Student: The site includes a single phenylalanine, on a helix of the target, an IrrE N-terminal-like domain-containing protein from Corynebacterium aquilae. Its sequence is: MAYSAGIRIIWHNGHARGYYDNERRVISLRNGMSDREARSTLAHELGHALHGDTPTPDPVLHARQERRANEFAARLLIDPAELAVAEAAYGADTFTLARELDVSPHLIDTFRATVRTR

The starting nanobody, numbered sequentially, is: QVQLVESGGGLVQPGGSLRLSCAASGFTFPVLLHAWFRQAPGKEREGVSWLIPQSDTATYVDSVKDRFTISRHNANNTVYLQMNMLKPEDTAIYYCAAVAFEIGFLEIVILIYWGQGTQVTVSS

Backbone model:
Amino acid sequence: MAYSAGIRIIWHNGHARGYYDNERRVISLRNGMSDREARSTLAHELGHALHGDTPTPDPVLHARQERRANEFAARLLIDPAELAVAEAAYGADTFTLARELDVSPHLIDTFRATVRTR
Amino acid sequence: QVQLVESGGGLVQPGGSLRLSCAASGFTFPVLLHAWFRQAPGKEREGVSWLIPQSDTATYVDSVKDRFTISRHNANNTVYLQMNMLKPEDTAIYYCAAVAFEIGFLEIVILIYWGQGTQVTVSS
């Protein structure tokens, strides 16, 4: 038997680029982001949703939650073969690669540092 | 209507193998992601492996890399997790998951489906 969790995508104004609210089952994205940033933020928040993450004041646990969400987003959005081709064509600059692969720059860094080397 | 049915769990000695199956049925939307998660006693649920059907891209967390293999068989809509060289720390309830988007008139909804889980116990 399968259980479903419907997660609505809503939009907000304010400081944070996105958040996942486990109690309300929503992902909220900040208005005004580029498509690249919105897509990357959504993938990050989906990582929180799949892990059932909730807000925590513990900085060690918070960092772990953020790391897992970033690694999930990088693995979901970055095709290793496409990154290798882009590196060969354009070099290793994170911002150039982020533009070519249409993801936020920090996901390029995450992929290289944790996903590719592991 | 949607069903995810795990099978293949059990008790195995260290170094042994198990093959988990997740039979999926009843989807009316494209499945964008298949995944295996596990939850050990007293621990948080953690991702193990993901499969993106469109690109046939498989991903693994470091602790299972080179020991576990995720795959799918399109004809029977089943996702597998082959688990080799099992260790006591692999003991957990293993869940399959599927993620789909539903694009409605007023909103996009992410649908996450979970199976009920299958127990894997690795013990001498």

What does that phenylalanine touch?

Tutor: It is target F72, and it meets binder L33 and W50. Elsewhere, CDR3 and the following framework pair backbones with the target strand at Y3, A5 and I7. All structures and outcomes here are predicted by computation, not measured.

Student: The first mutant has L33N in CDR1, with I108F and I110F in CDR3. L33 rests on target F72, I108 on target I9, and I110 on target I9 and L46. What happens?

Tutor: It scores far below the start, with no reliable placement on the target. Lost hydrophobic contact or crowding by the rings could be responsible.

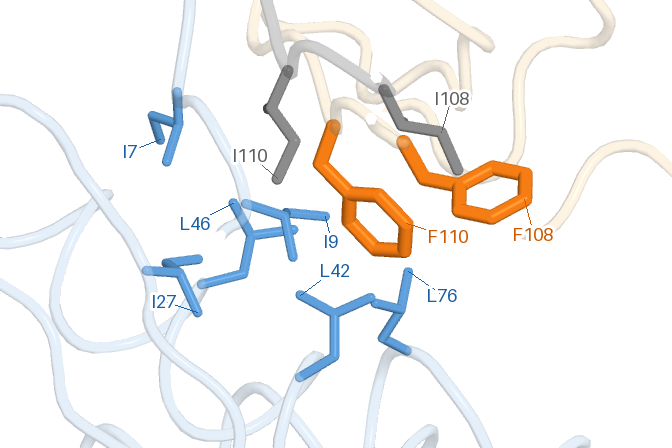
I110F and I108F near target I7, I9 and L46, with old side chains gray, new ones orange and target residues blue. Throughout, dashed lines are the polar contacts of just the one model drawn; the text counts only contacts that most of the models share.

Student: And I52T, where CDR2 lies against target L76?

Tutor: It scores about level with the start, which stays. Threonine only grazes L76, suggesting that this contact contributes little.

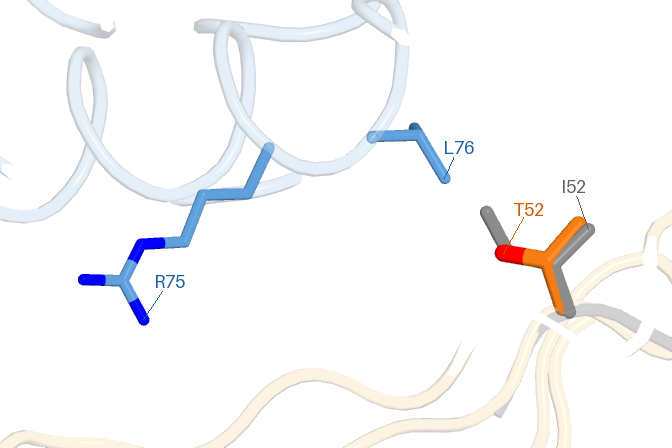
I52T beside target R75 and L76.

Student: What about L33D, I112E and Y113K? L33 touches target F72, I112 touches target I7 and L50, and Y113 touches target S4.

Tutor: This mutant falls far below the start and has no dependable pose. Burying charges against hydrophobic surface is probably costly, though no single substitution can be blamed.

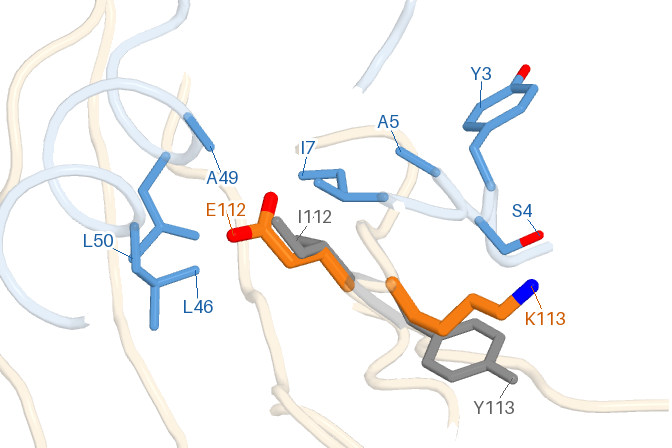
I112E and Y113K, overlaid on the earlier design's pose, near target S4, I7 and L50.

Student: Take L33I, T59L, I108P and L111I. The old residues contact target F72, R75 and I9, respectively, while L111 brushes target A5 and G6.

Tutor: The set scores below the start. Binder I33 shifts to target L76, L59 keeps target R75, and P108 hardly reaches target I9. Those looser or shifted contacts may outweigh a new salt bridge from binder E107 to target R8.

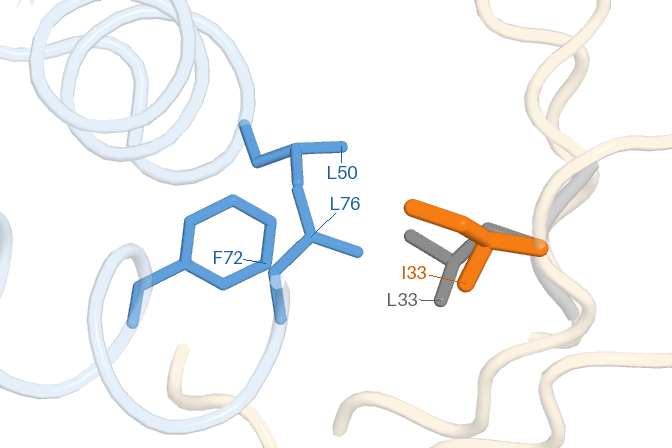
L33I among target L50, F72 and L76.

Student: How do T59S, V109A and Y113M fare? The originals lean on target R75, G6 and S4.

Tutor: About even with the start, so they are not kept. All three replacements touch the target only faintly, which suggests these side chains are individually modest contributors.

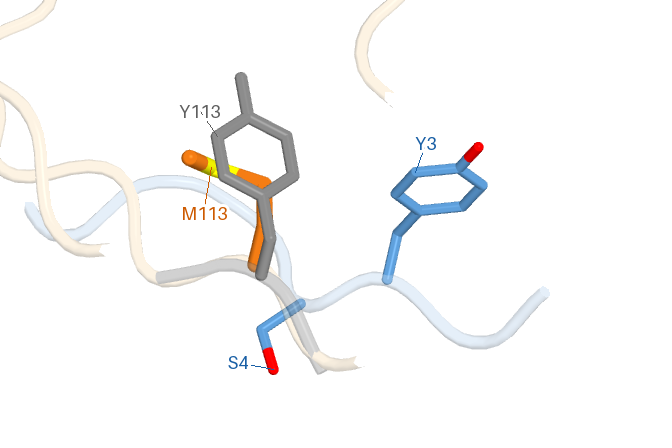
Y113M beside target Y3 and S4.

Student: Now T57R in CDR2, with G104T and L111T in CDR3. T57 and G104 have no consistent contact, and L111 skims target A5 and G6.

Tutor: This scores above the start and becomes the best design so far. Binder R57 hydrogen-bonds to the backbone of target R75, L76 and I78 and packs against D79. Arginine suits a helix end, where carbonyl oxygens lack partners. Binder T111 settles on target G6, while T104 makes no lasting contact. R57 is a plausible cause, but it is not isolated.

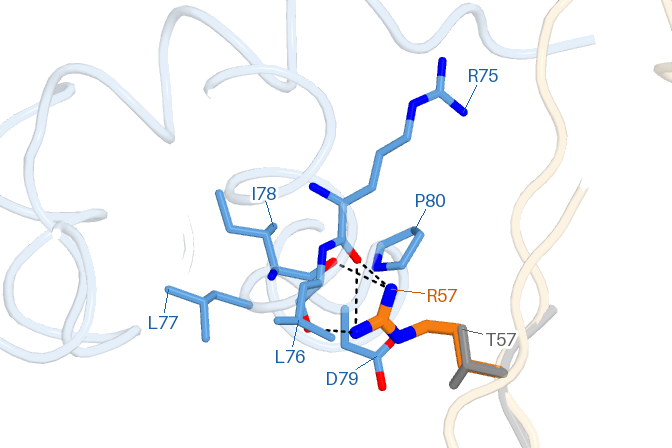
T57R near target R75, L76, I78 and D79.

Student: From there, what about R57S, E107K, I108A and T111I? R57 holds that helix end, E107 touches target R8, I108 grazes the target strand, and T111 sits on target G6.

Tutor: The result is far below the best design so far. Binder S57 and K107 lose steady contact, and binder E44 loses its salt bridge to target R68. Serine is probably too short to replace arginine, and lysine may be repelled by target R8.

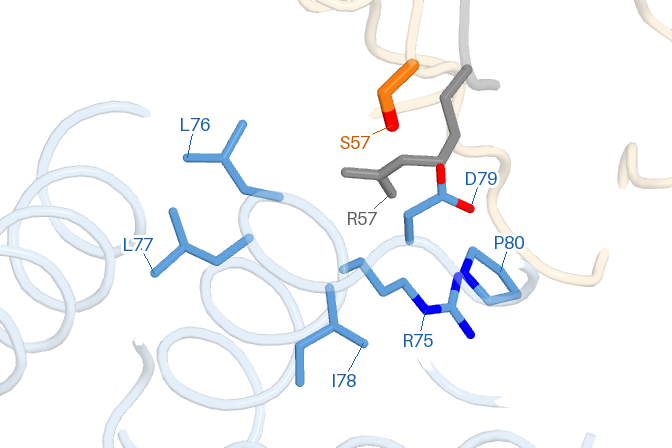
R57S near target R75, L76, I78 and D79.

Student: And V109T alone, where valine covers target G6 and I7?

Tutor: It scores much the same and is not adopted. Threonine, similar in shape, keeps both contacts. Binder I108 gains a backbone hydrogen bond to target I9, without evident benefit.

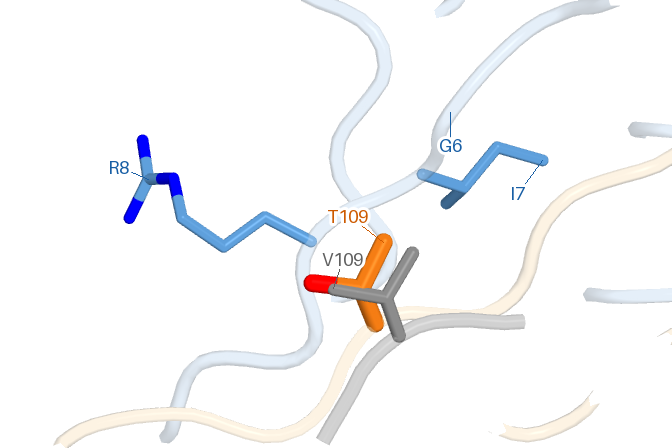
V109T beside target G6, I7 and R8.

Student: Suppose V109T comes with H34L and I52T? V109 and I52 touch target G6, I7 and L76, while H34 in CDR1 has no regular partner.

Tutor: Again the score is roughly level, and nothing is carried forward. Binder L34 stays out of contact, and the threonines behave as they do singly.

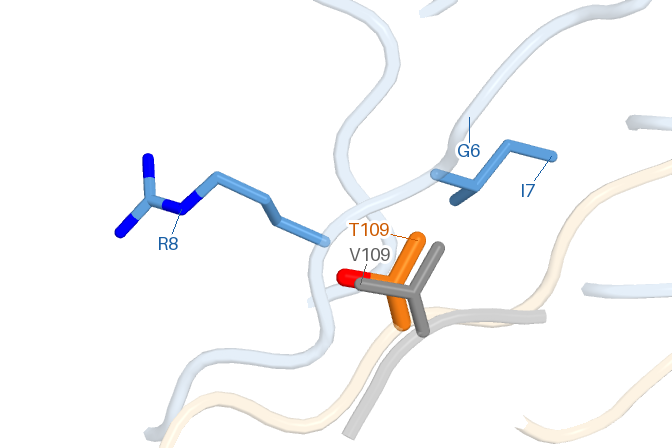
V109T in this combination, beside target G6, I7 and R8.

Student: What does I108E do? That isoleucine only brushes target I7, R8 and I9.

Tutor: It scores above the best design so far and takes its place. Glutamate touches those residues just as lightly, while binder F101 gains target I9 and binder D62 gains target R118. Attraction to target R8 is conceivable, but no salt bridge appears, so the contacts leave the gain largely unexplained.

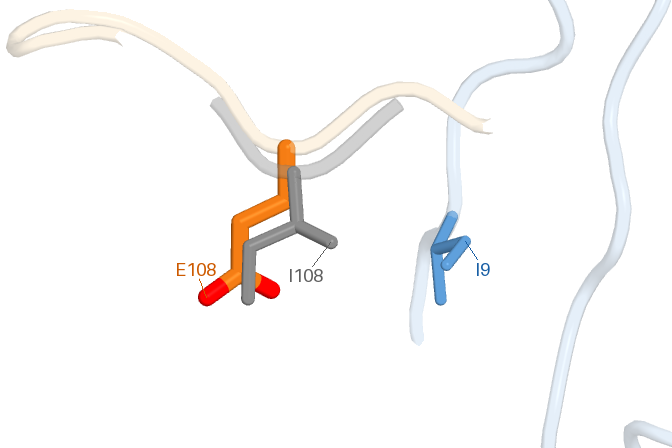
I108E beside target I9.

Student: And I110R? I110 pairs its backbone with target I7 and nestles against target I9 and L42.

Tutor: That lands far below the best design so far, without a trustworthy pose. As the only substitution, it is the cause, probably because a long, charged side chain fits poorly among hydrophobic ones.

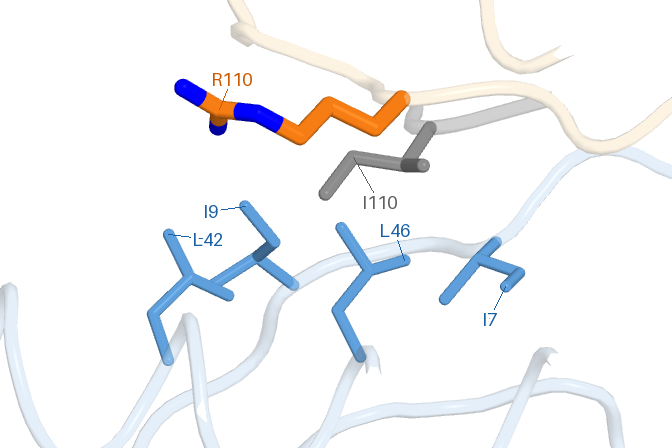
I110R among target I7, I9, L42 and L46.

Student: What about I110L, in that same pocket?

Tutor: The score hardly moves, so isoleucine stays. Leucine keeps the bond to target I7 and the packing on I9, but loses L42. Either aliphatic shape seems acceptable.

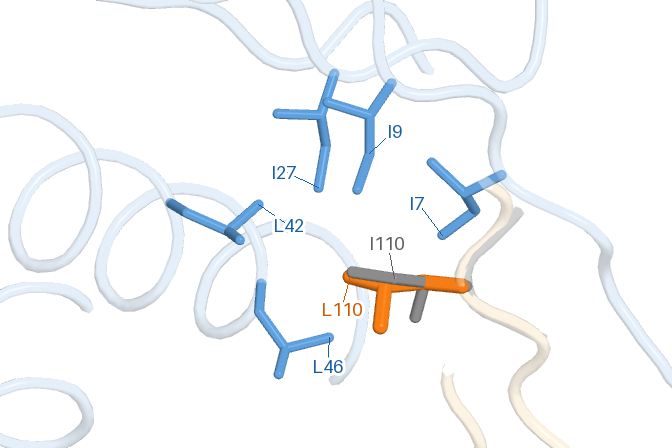
I110L among target I7, I9, L42 and L46.

Student: Now combine I110L with L32I, Q54E and V109I. I110 is in its pocket, V109 touches target G6, and L32 and Q54 have no stable contacts.

Tutor: Together they score above the best design so far, and all are carried forward. Binder I109 still covers target G6, L110 behaves as before, and I32 and E54 gain no partners. These contacts do not account for the improvement.

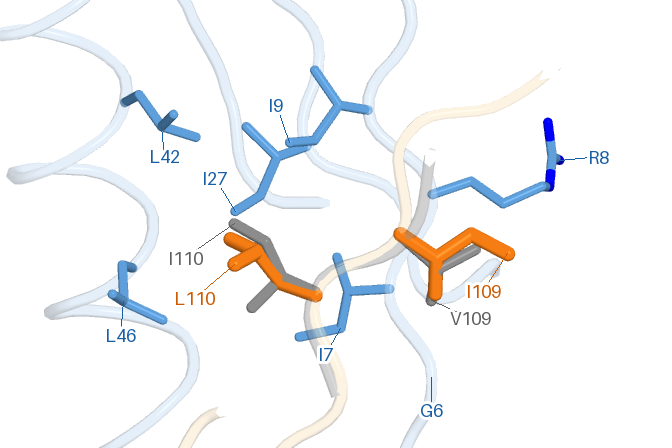
I110L and V109I along target G6, I7, R8 and I9.

Student: How about F29A, P30I, E108I and I109T? The CDR1 pair has no steady contact. E108 now packs on and pairs backbones with target I9, and I109 touches target G6.

Tutor: This mutant scores below the best design so far. Both CDR3 positions keep their contacts, though binder L4 loses target A2. Losing the acid at 108 would fit the earlier result, but the other substitutions may matter too.

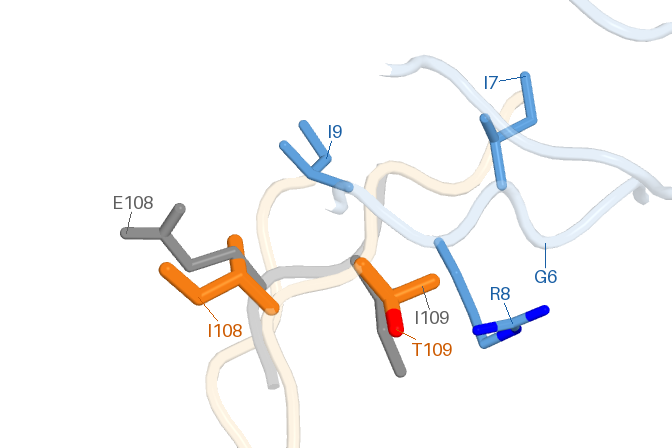
E108I and I109T along target G6, I7, R8 and I9.

Student: And W50M, E108D, I109V and L110I? Binder W50 meets target F72, E108 and L110 meet target I9, and I109 meets target G6.

Tutor: They score about equal to the best design so far, which stands. Binder M50 reaches target F72, R75 and L76, D108 preserves the backbone pairing, and I110 regains target L42. Keeping each position's general chemistry may be enough.

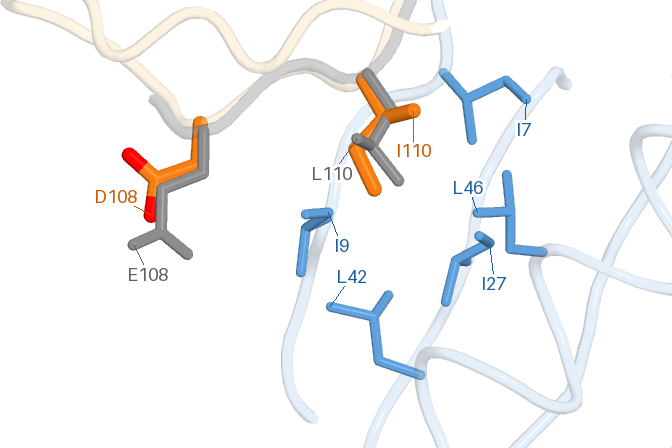
L110I and E108D near target I7, I9 and L42.

Student: Which design is best overall?

Tutor: The one carrying L32I, Q54E, T57R, G104T, I108E, V109I, I110L and L111T. It scores far above the start, with a confidently predicted interface: QVQLVESGGGLVQPGGSLRLSCAASGFTFPVILHAWFRQAPGKEREGVSWLIPESDRATYVDSVKDRFTISRHNANNTVYLQMNMLKPEDTAIYYCAAVAFEITFLEEILTIYWGQGTQVTVSS

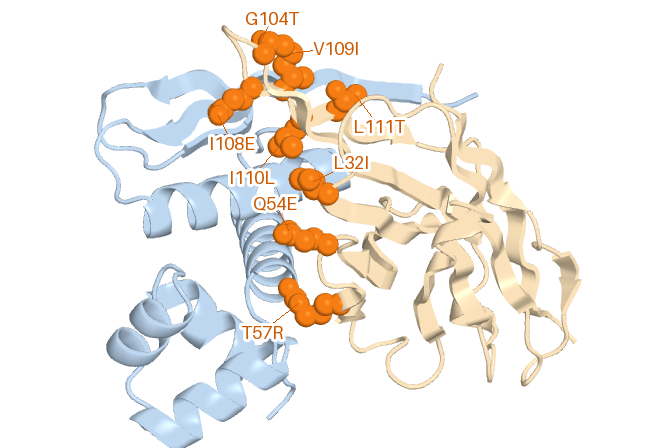
The whole final complex, with the target pale blue, the binder pale orange and side chains that differ from the start as orange spheres.

Student: So what does this target want from a binder?

Tutor: The predictions favor backbone pairing with target Y3, A5, I7 and I9, through binder 114, 112, 110 and 108. They favor isoleucine or leucine at binder 110 and an acid at 108. Binder 109 tolerates several uncharged side chains.

On the helices, the favored designs cover target L50 with binder F37, I112 and W114, and target F72 with leucine at binder 33 and tryptophan or methionine at 50. They also have binder R57 at the helix end and E44 near target R64 and R68.

The clearest thing to avoid is arginine at binder 110. Polar residues at 33, charges at 112 and 113, aromatic rings or proline at 108, phenylalanine at 110 and loss of R57 also look unfavorable, though that evidence comes only from combined substitutions.